Designing a minibinder against ribosomal RNA large subunit methyltransferase H

The target is ribosomal RNA large subunit methyltransferase H from Candidatus Saccharibacteria bacterium.

Target sequence: MTITILSVGARPKAETATLLNDFLKRLPKHIRVNWQFIKHGNGTPEVSKQQEAELILRAIPAKTKVILLDEQGKQLSSPELARTVFGKADDVCFIIGGAYGVSKIVQDRAELVWSLGKLVYPHQLVRIIIAEQLYRAHSIHIGHPYHHA

Starting binder sequence: GKLYADLDKKLESKDGSKVYVKARYILNPDGTVTAKAKVKPDKDDDKLSVEAVHLALDPKTKEASVLVLAKDKDGKYQVISVTEKRKLKKLN

Folding the sequences together gives this model.
Amino acid sequence: MTITILSVGARPKAETATLLNDFLKRLPKHIRVNWQFIKHGNGTPEVSKQQEAELILRAIPAKTKVILLDEQGKQLSSPELARTVFGKADDVCFIIGGAYGVSKIVQDRAELVWSLGKLVYPHQLVRIIIAEQLYRAHSIHIGHPYHHA
Amino acid sequence: GKLYADLDKKLESKDGSKVYVKARYILNPDGTVTAKAKVKPDKDDDKLSVEAVHLALDPKTKEASVLVLAKDKDGKYQVISVTEKRKLKKLN
Repeated sequence: MTITILSVGARPKAETATLLNDFLKRLPKHIRVNWQFIKHGNGTPEVSKQQEAELILRAIPAKTKVILLDEQGKQLSSPELARTVFGKADDVCFIIGGAYGVSKIVQDRAELVWSLGKLVYPHQLVRIIIAEQLYRAHSIHIGHPYHHA
Repeated sequence: GKLYADLDKKLESKDGSKVYVKARYILNPDGTVTAKAKVKPDKDDDKLSVEAVHLALDPKTKEASVLVLAKDKDGKYQVISVTEKRKLKKLN
């Protein structure tokens, strides 16, 4: 099973990368997590989103379930996330958009639009939240006691 | 007034999927861009389904772009795009 995380913006700083890896290293070796960092766009919001959209769409792996992170999406409980990501052995691709979010063409490509809630978070923190939530969701899937429902 | 540019192209993906694009971009006096397009699979590509289209115009560079998301007969997504610098003309 391959989980691809497409994230607009620069690669994480060393401290942030360590924290991401601390969570993701706990996943079993048959679950591979691949980060790809997409260059942010330039110009007006619409031009920037167009540039990012092309890079995002071309980076999505073939035959993968696409999950877009967007504050206008559906909120999921940890058990719902576990069923969504690990319920089937299908590959999954998460998309974290840029400063202006994503264009509608990326939204239309997504099979699920997921919200972390109403608060706005900086991109580095969103990356950490996703890493922790993936580990938590996997723990639920296999019955490991990390998650206390 | 308003300025405009047109794009009228046959485009091809890396996998050989072909679409016909006819687009108009309007630059409004307030700096916003209004754009519309018709996108159809080429007649030789009758099982290609156009799923979404996104249009952008950069008023500084005058680059007009089209991004097309399509689905082929096998359910595989195709990404087709073009970016061209266009001269803006007055809209009558």

All structures and binding effects described here are predicted by computation, and none has been measured.

The first variant combines V66S, L69K and S81K. Basically, these replacements push predicted binding sharply downward, and no reliable complex emerges. In the starting binder, Leu69 rests against target Ile105 and Arg109, Ser81 hydrogen-bonds to target Glu54 and Arg58, and Val66 only grazes target Gln50. Lysines at 69 and 81 would bring positive charge close to the arginines, a plausible cause of the loss, although no replacement can be blamed individually. The starting design remains the incumbent.

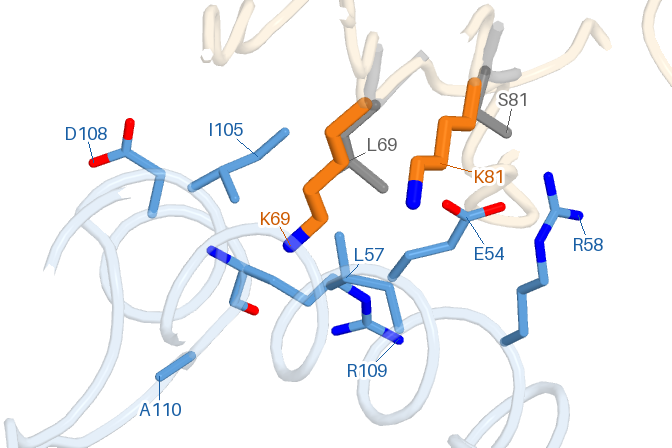
L69K and S81K are laid onto the earlier pose near target Glu54, Arg58, Ile105 and Arg109, with old side chains gray, new ones orange and target residues blue. Each close-up shows one of several predicted models, with close polar atoms joined by dashes; the text counts only contacts that most of the models share.

For the L55Q variant, the predicted affinity improves. Binder position 55, on strand 4, makes only glancing contact with target Gln50 as either leucine or glutamine. The differences appear in its neighbors: His54 exchanges packing against target Ser103 for a hydrogen bond to it, and Ala56 gains contact with target Val47. The benefit may therefore come from a small shift in how the strand sits. This variant becomes the incumbent.

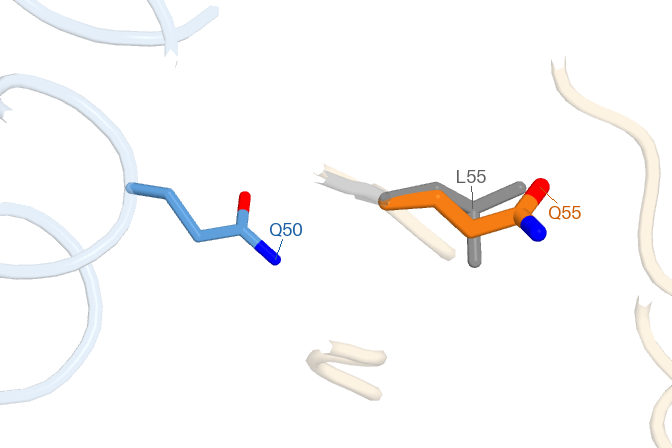
L55Q is shown beside target Gln50.

If L67A is introduced, the predicted verdict for binding is severe impairment. Leu67, on binder strand 5, lies against target Ala53, Glu54, Leu57 and Ile105, bridging two helices. With alanine there, the binder cannot be placed with confidence. A methyl group is probably too short to fill the space that leucine occupies.

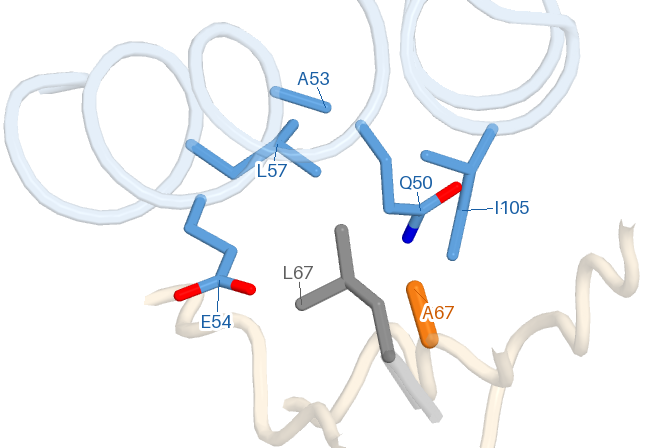
L67A is shown among target Gln50, Ala53, Glu54, Leu57 and Ile105.

A52M pushes modelled binding steeply downward. The incumbent's Ala52, on strand 4, sits against target Ile105, whereas the methionine variant finds no dependable binding position. Both side chains are nonpolar, so the likely difficulty is a lack of room for the longer one.

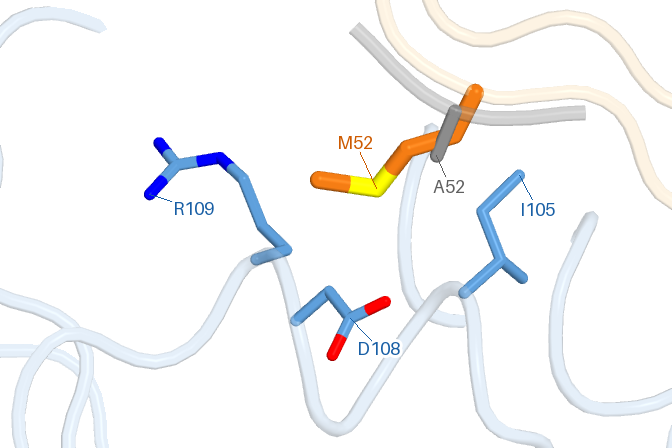
A52M is shown with target Ile105, Asp108 and Arg109.

For the K14R variant, the computed affinity declines. Lys14, in a binder loop, is close to the similarly charged target Arg58, and arginine preserves that unfavorable pairing. The contacts do not show why it fares worse than lysine.

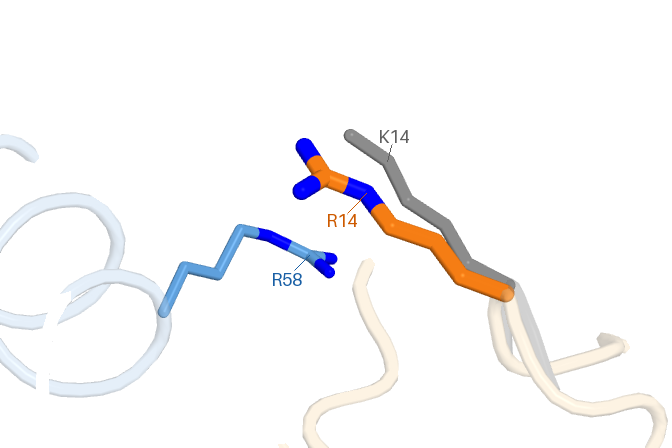
K14R is shown near target Arg58.

If A52S is introduced, binding is expected to stay about the same. Binder Ser52 keeps alanine's contact with target Ile105 and also touches and hydrogen-bonds to target Asp108. Meanwhile, binder His54 loses its hydrogen bond to target Ser103 and merely rests against it. The gain and loss may cancel, and the incumbent keeps Ala52.

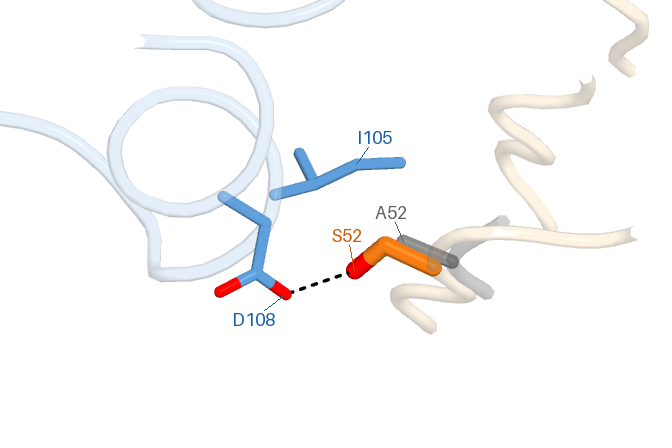
A52S is shown with target Ile105 and Asp108.

Together, Q55L, Y77A and I80K push predicted binding far downward, leaving no convincing complex. Q55L reverses the earlier gain, Y77A removes the ring on binder strand 6 that lies against target Arg109, and I80K puts a positive charge at a position that brushes target Arg58. Aromatic rings often pair well with arginine, so losing Tyr77 could be costly, but any of the three replacements may contribute.

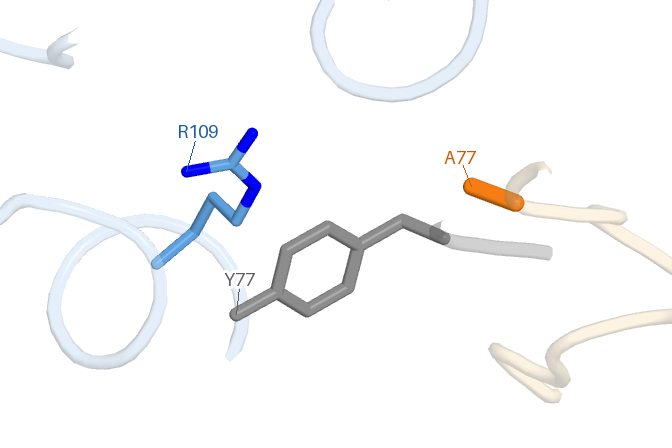
Y77A is shown beside target Arg109.

For the V79Q variant, the modelled affinity declines greatly, and the binding arrangement becomes uncertain. Val79, on binder strand 6, nestles against target Leu57 and Arg58 and makes a backbone hydrogen bond to Arg58. Valine is compact, nonpolar and well suited to a strand. The longer, polar glutamine probably fits this patch poorly.

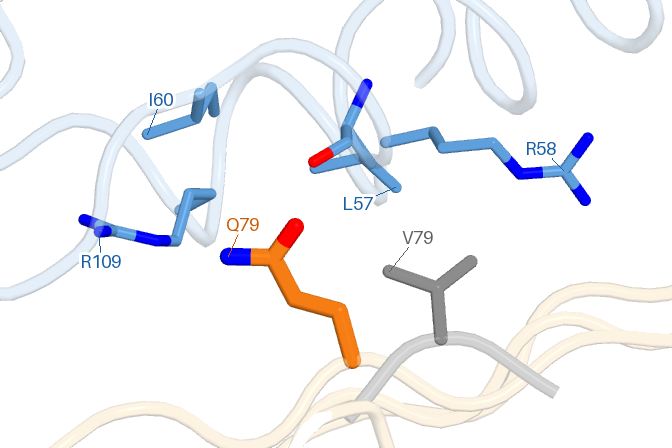
V79Q is shown with target Leu57, Arg58, Ile60 and Arg109.

If V21A, H54D and E84K are introduced together, the predicted verdict is improvement. Binder positions 21 and 84 have no persistent target contact before or after. Binder Asp54 retains the backbone hydrogen bond to target Gln50 and the contact with Ile105, but gives up histidine's side-chain hydrogen bonds to Gln50 and Ser103. Elsewhere, binder Ala52 now meets target Asp108, and binder Leu67 meets target Gln50. The smaller aspartate may let the sheet settle more snugly, though its effect cannot be separated from those of the other replacements. All three pass into the new incumbent.

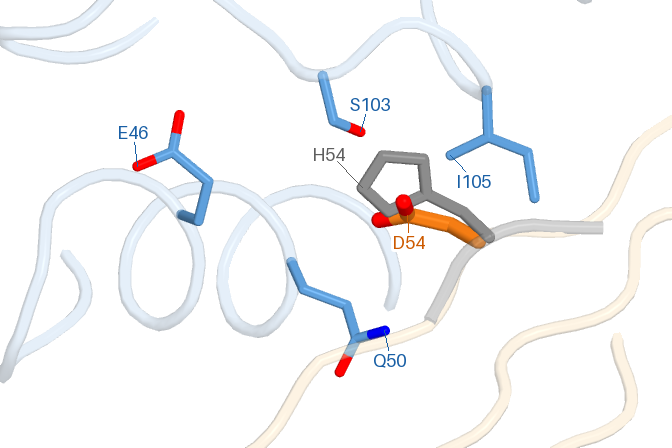
H54D is shown with target Glu46, Gln50, Ser103 and Ile105.

Tried on this incumbent, A52S pushes predicted binding upward. Binder Ala52 already touches target Ile105 and Asp108, and serine preserves these contacts while adding a hydrogen bond to Asp108. This time nothing is lost elsewhere, which may explain why a previously neutral replacement now helps. The value of a side chain can thus depend on the sequence around it. Ser52 is carried forward.

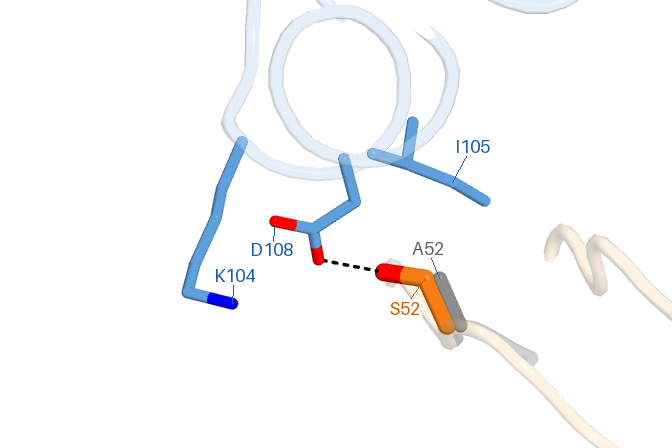
A52S is shown with target Lys104, Ile105 and Asp108.

For the L67D variant, the computed affinity falls sharply. Binder Leu67 contacts target Gln50, Ala53, Glu54 and Ile105, of which aspartate keeps only Ile105. The disturbance spreads along the binder: Asp54 parts from target Ile105, Ala56 parts from target Val47, and Ser81 loses its hydrogen bond to target Glu54. Binder Lys14 also approaches the positive target Arg58, and a new hydrogen bond from binder Ser52 to target Lys104 does not compensate. Taken with L67A, this suggests that position 67 needs nonpolar bulk, and that a negative charge beside target Glu54 is a poor substitute.

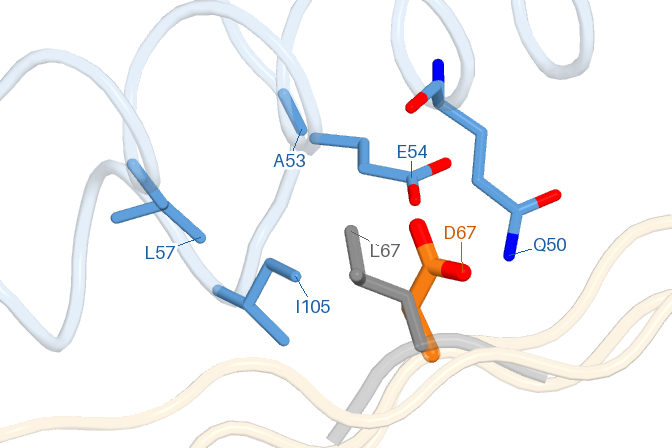
L67D is shown among target Gln50, Ala53, Glu54, Leu57 and Ile105.

If T32S is introduced, essentially no change in binding is predicted. Neither threonine nor serine at this site on binder strand 3 makes lasting contact with the target, consistent with the neutral result. The incumbent keeps Thr32.

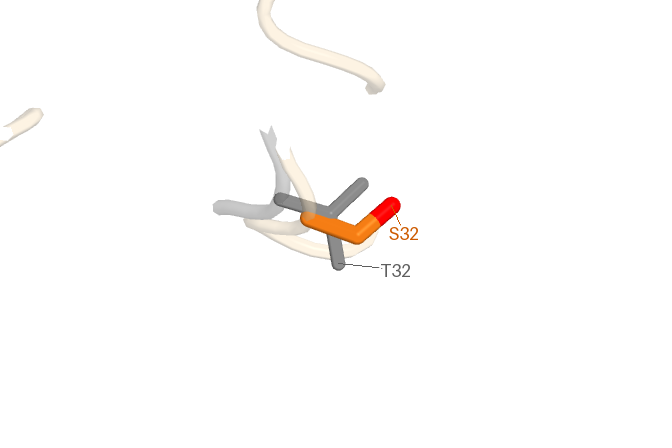
T32S is shown with no target residue near enough to be drawn.

Basically, K76Y pushes modelled binding strongly downward. Lys76, on binder strand 6, has no regular partner on the target, whereas tyrosine lies against target Ala62 and Lys63 and hydrogen-bonds to the latter. These contacts do not explain the loss, but they show that a larger interface need not be a better one.

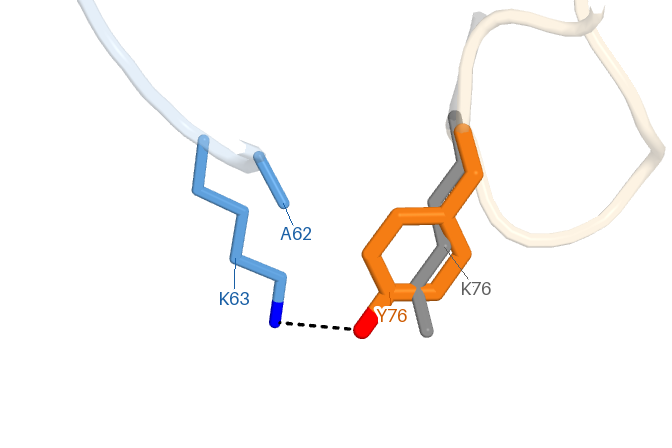
K76Y is shown with target Ala62 and Lys63.

For the D54P variant, the predicted affinity declines steeply. Binder Pro54 keeps the backbone hydrogen bond to target Gln50 and the contact with Ile105, and even adds packing against Gln50, so the contacts offer no clear cause. Proline restricts the backbone and lacks an amide hydrogen, and it may strain strand 4 within the binder's own sheet.

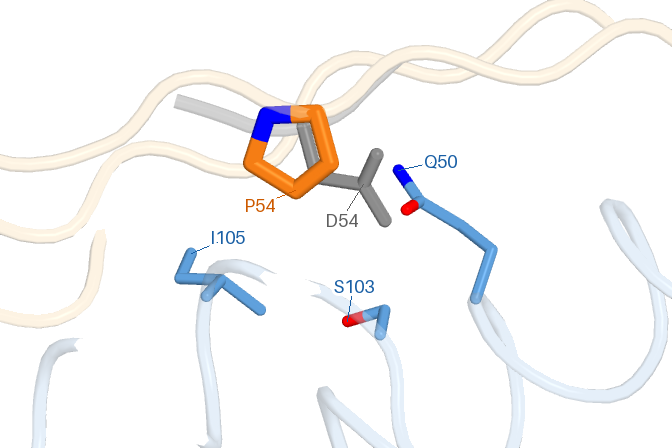
D54P is shown with target Gln50, Ser103 and Ile105.

If S65N is introduced, the computed verdict is no appreciable change. On binder strand 5, asparagine hydrogen-bonds to target Gln50 as serine does and also leans against it, while binder Asp54 gains a hydrogen bond to the backbone of target Ile105. Either small polar residue appears adequate, and the incumbent keeps Ser65.

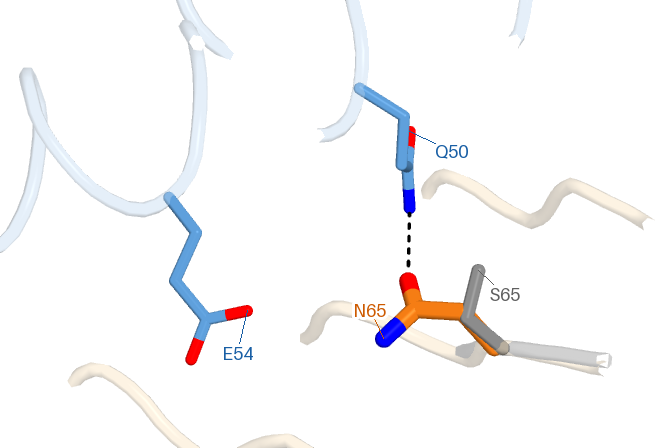
S65N is shown with target Gln50 and Glu54.

The best design overall carries V21A, A52S, H54D, L55Q and E84K. It is predicted to bind far better than the starting design, and its interface is modelled with confidence.

Final binder sequence: GKLYADLDKKLESKDGSKVYAKARYILNPDGTVTAKAKVKPDKDDDKLSVESVDQALDPKTKEASVLVLAKDKDGKYQVISVTKKRKLKKLN

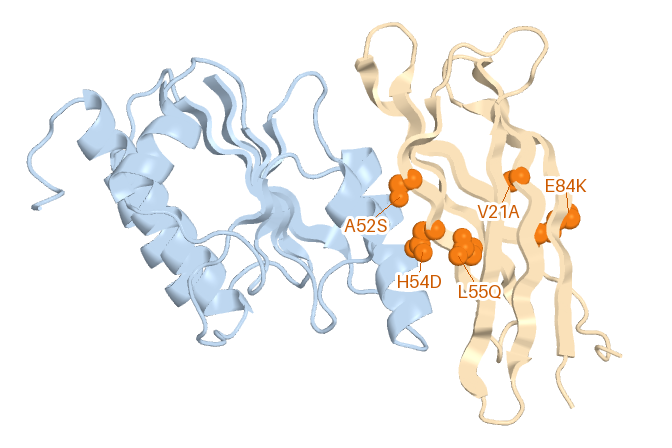
The final complex is shown with the target pale blue, the binder pale orange and the side chains that differ from the start as orange spheres.

The predictions favor a binder that lays strands 4, 5 and 6 across the target's helices around a nonpolar center. Binder Leu67 supplies bulk against target Gln50, Ala53, Glu54 and Ile105, and binder Val79 supplies a compact side chain against target Leu57 and Arg58. Binder Leu69 and Tyr77 extend this surface toward target Arg109, although the evidence for keeping them comes only from combined replacements.

Around that center, the predictions favor short side chains, mostly polar. On the binder, Ser52 hydrogen-bonds to target Asp108, serine or asparagine at 65 to target Gln50, and Ser81 to target Glu54 and Arg58, while Ala56 and Asp58 cover target Val47. Binder position 54 holds a backbone hydrogen bond to target Gln50, with aspartate favored in the company of Ala21 and Lys84, and glutamine is preferred to leucine at 55. The changes to avoid in the binder are a long side chain at 52, proline at 54, a tiny or acidic residue at 67, glutamine at 79, tyrosine at 76 and arginine at 14, and probably any added positive charge facing target Arg58 or Arg109.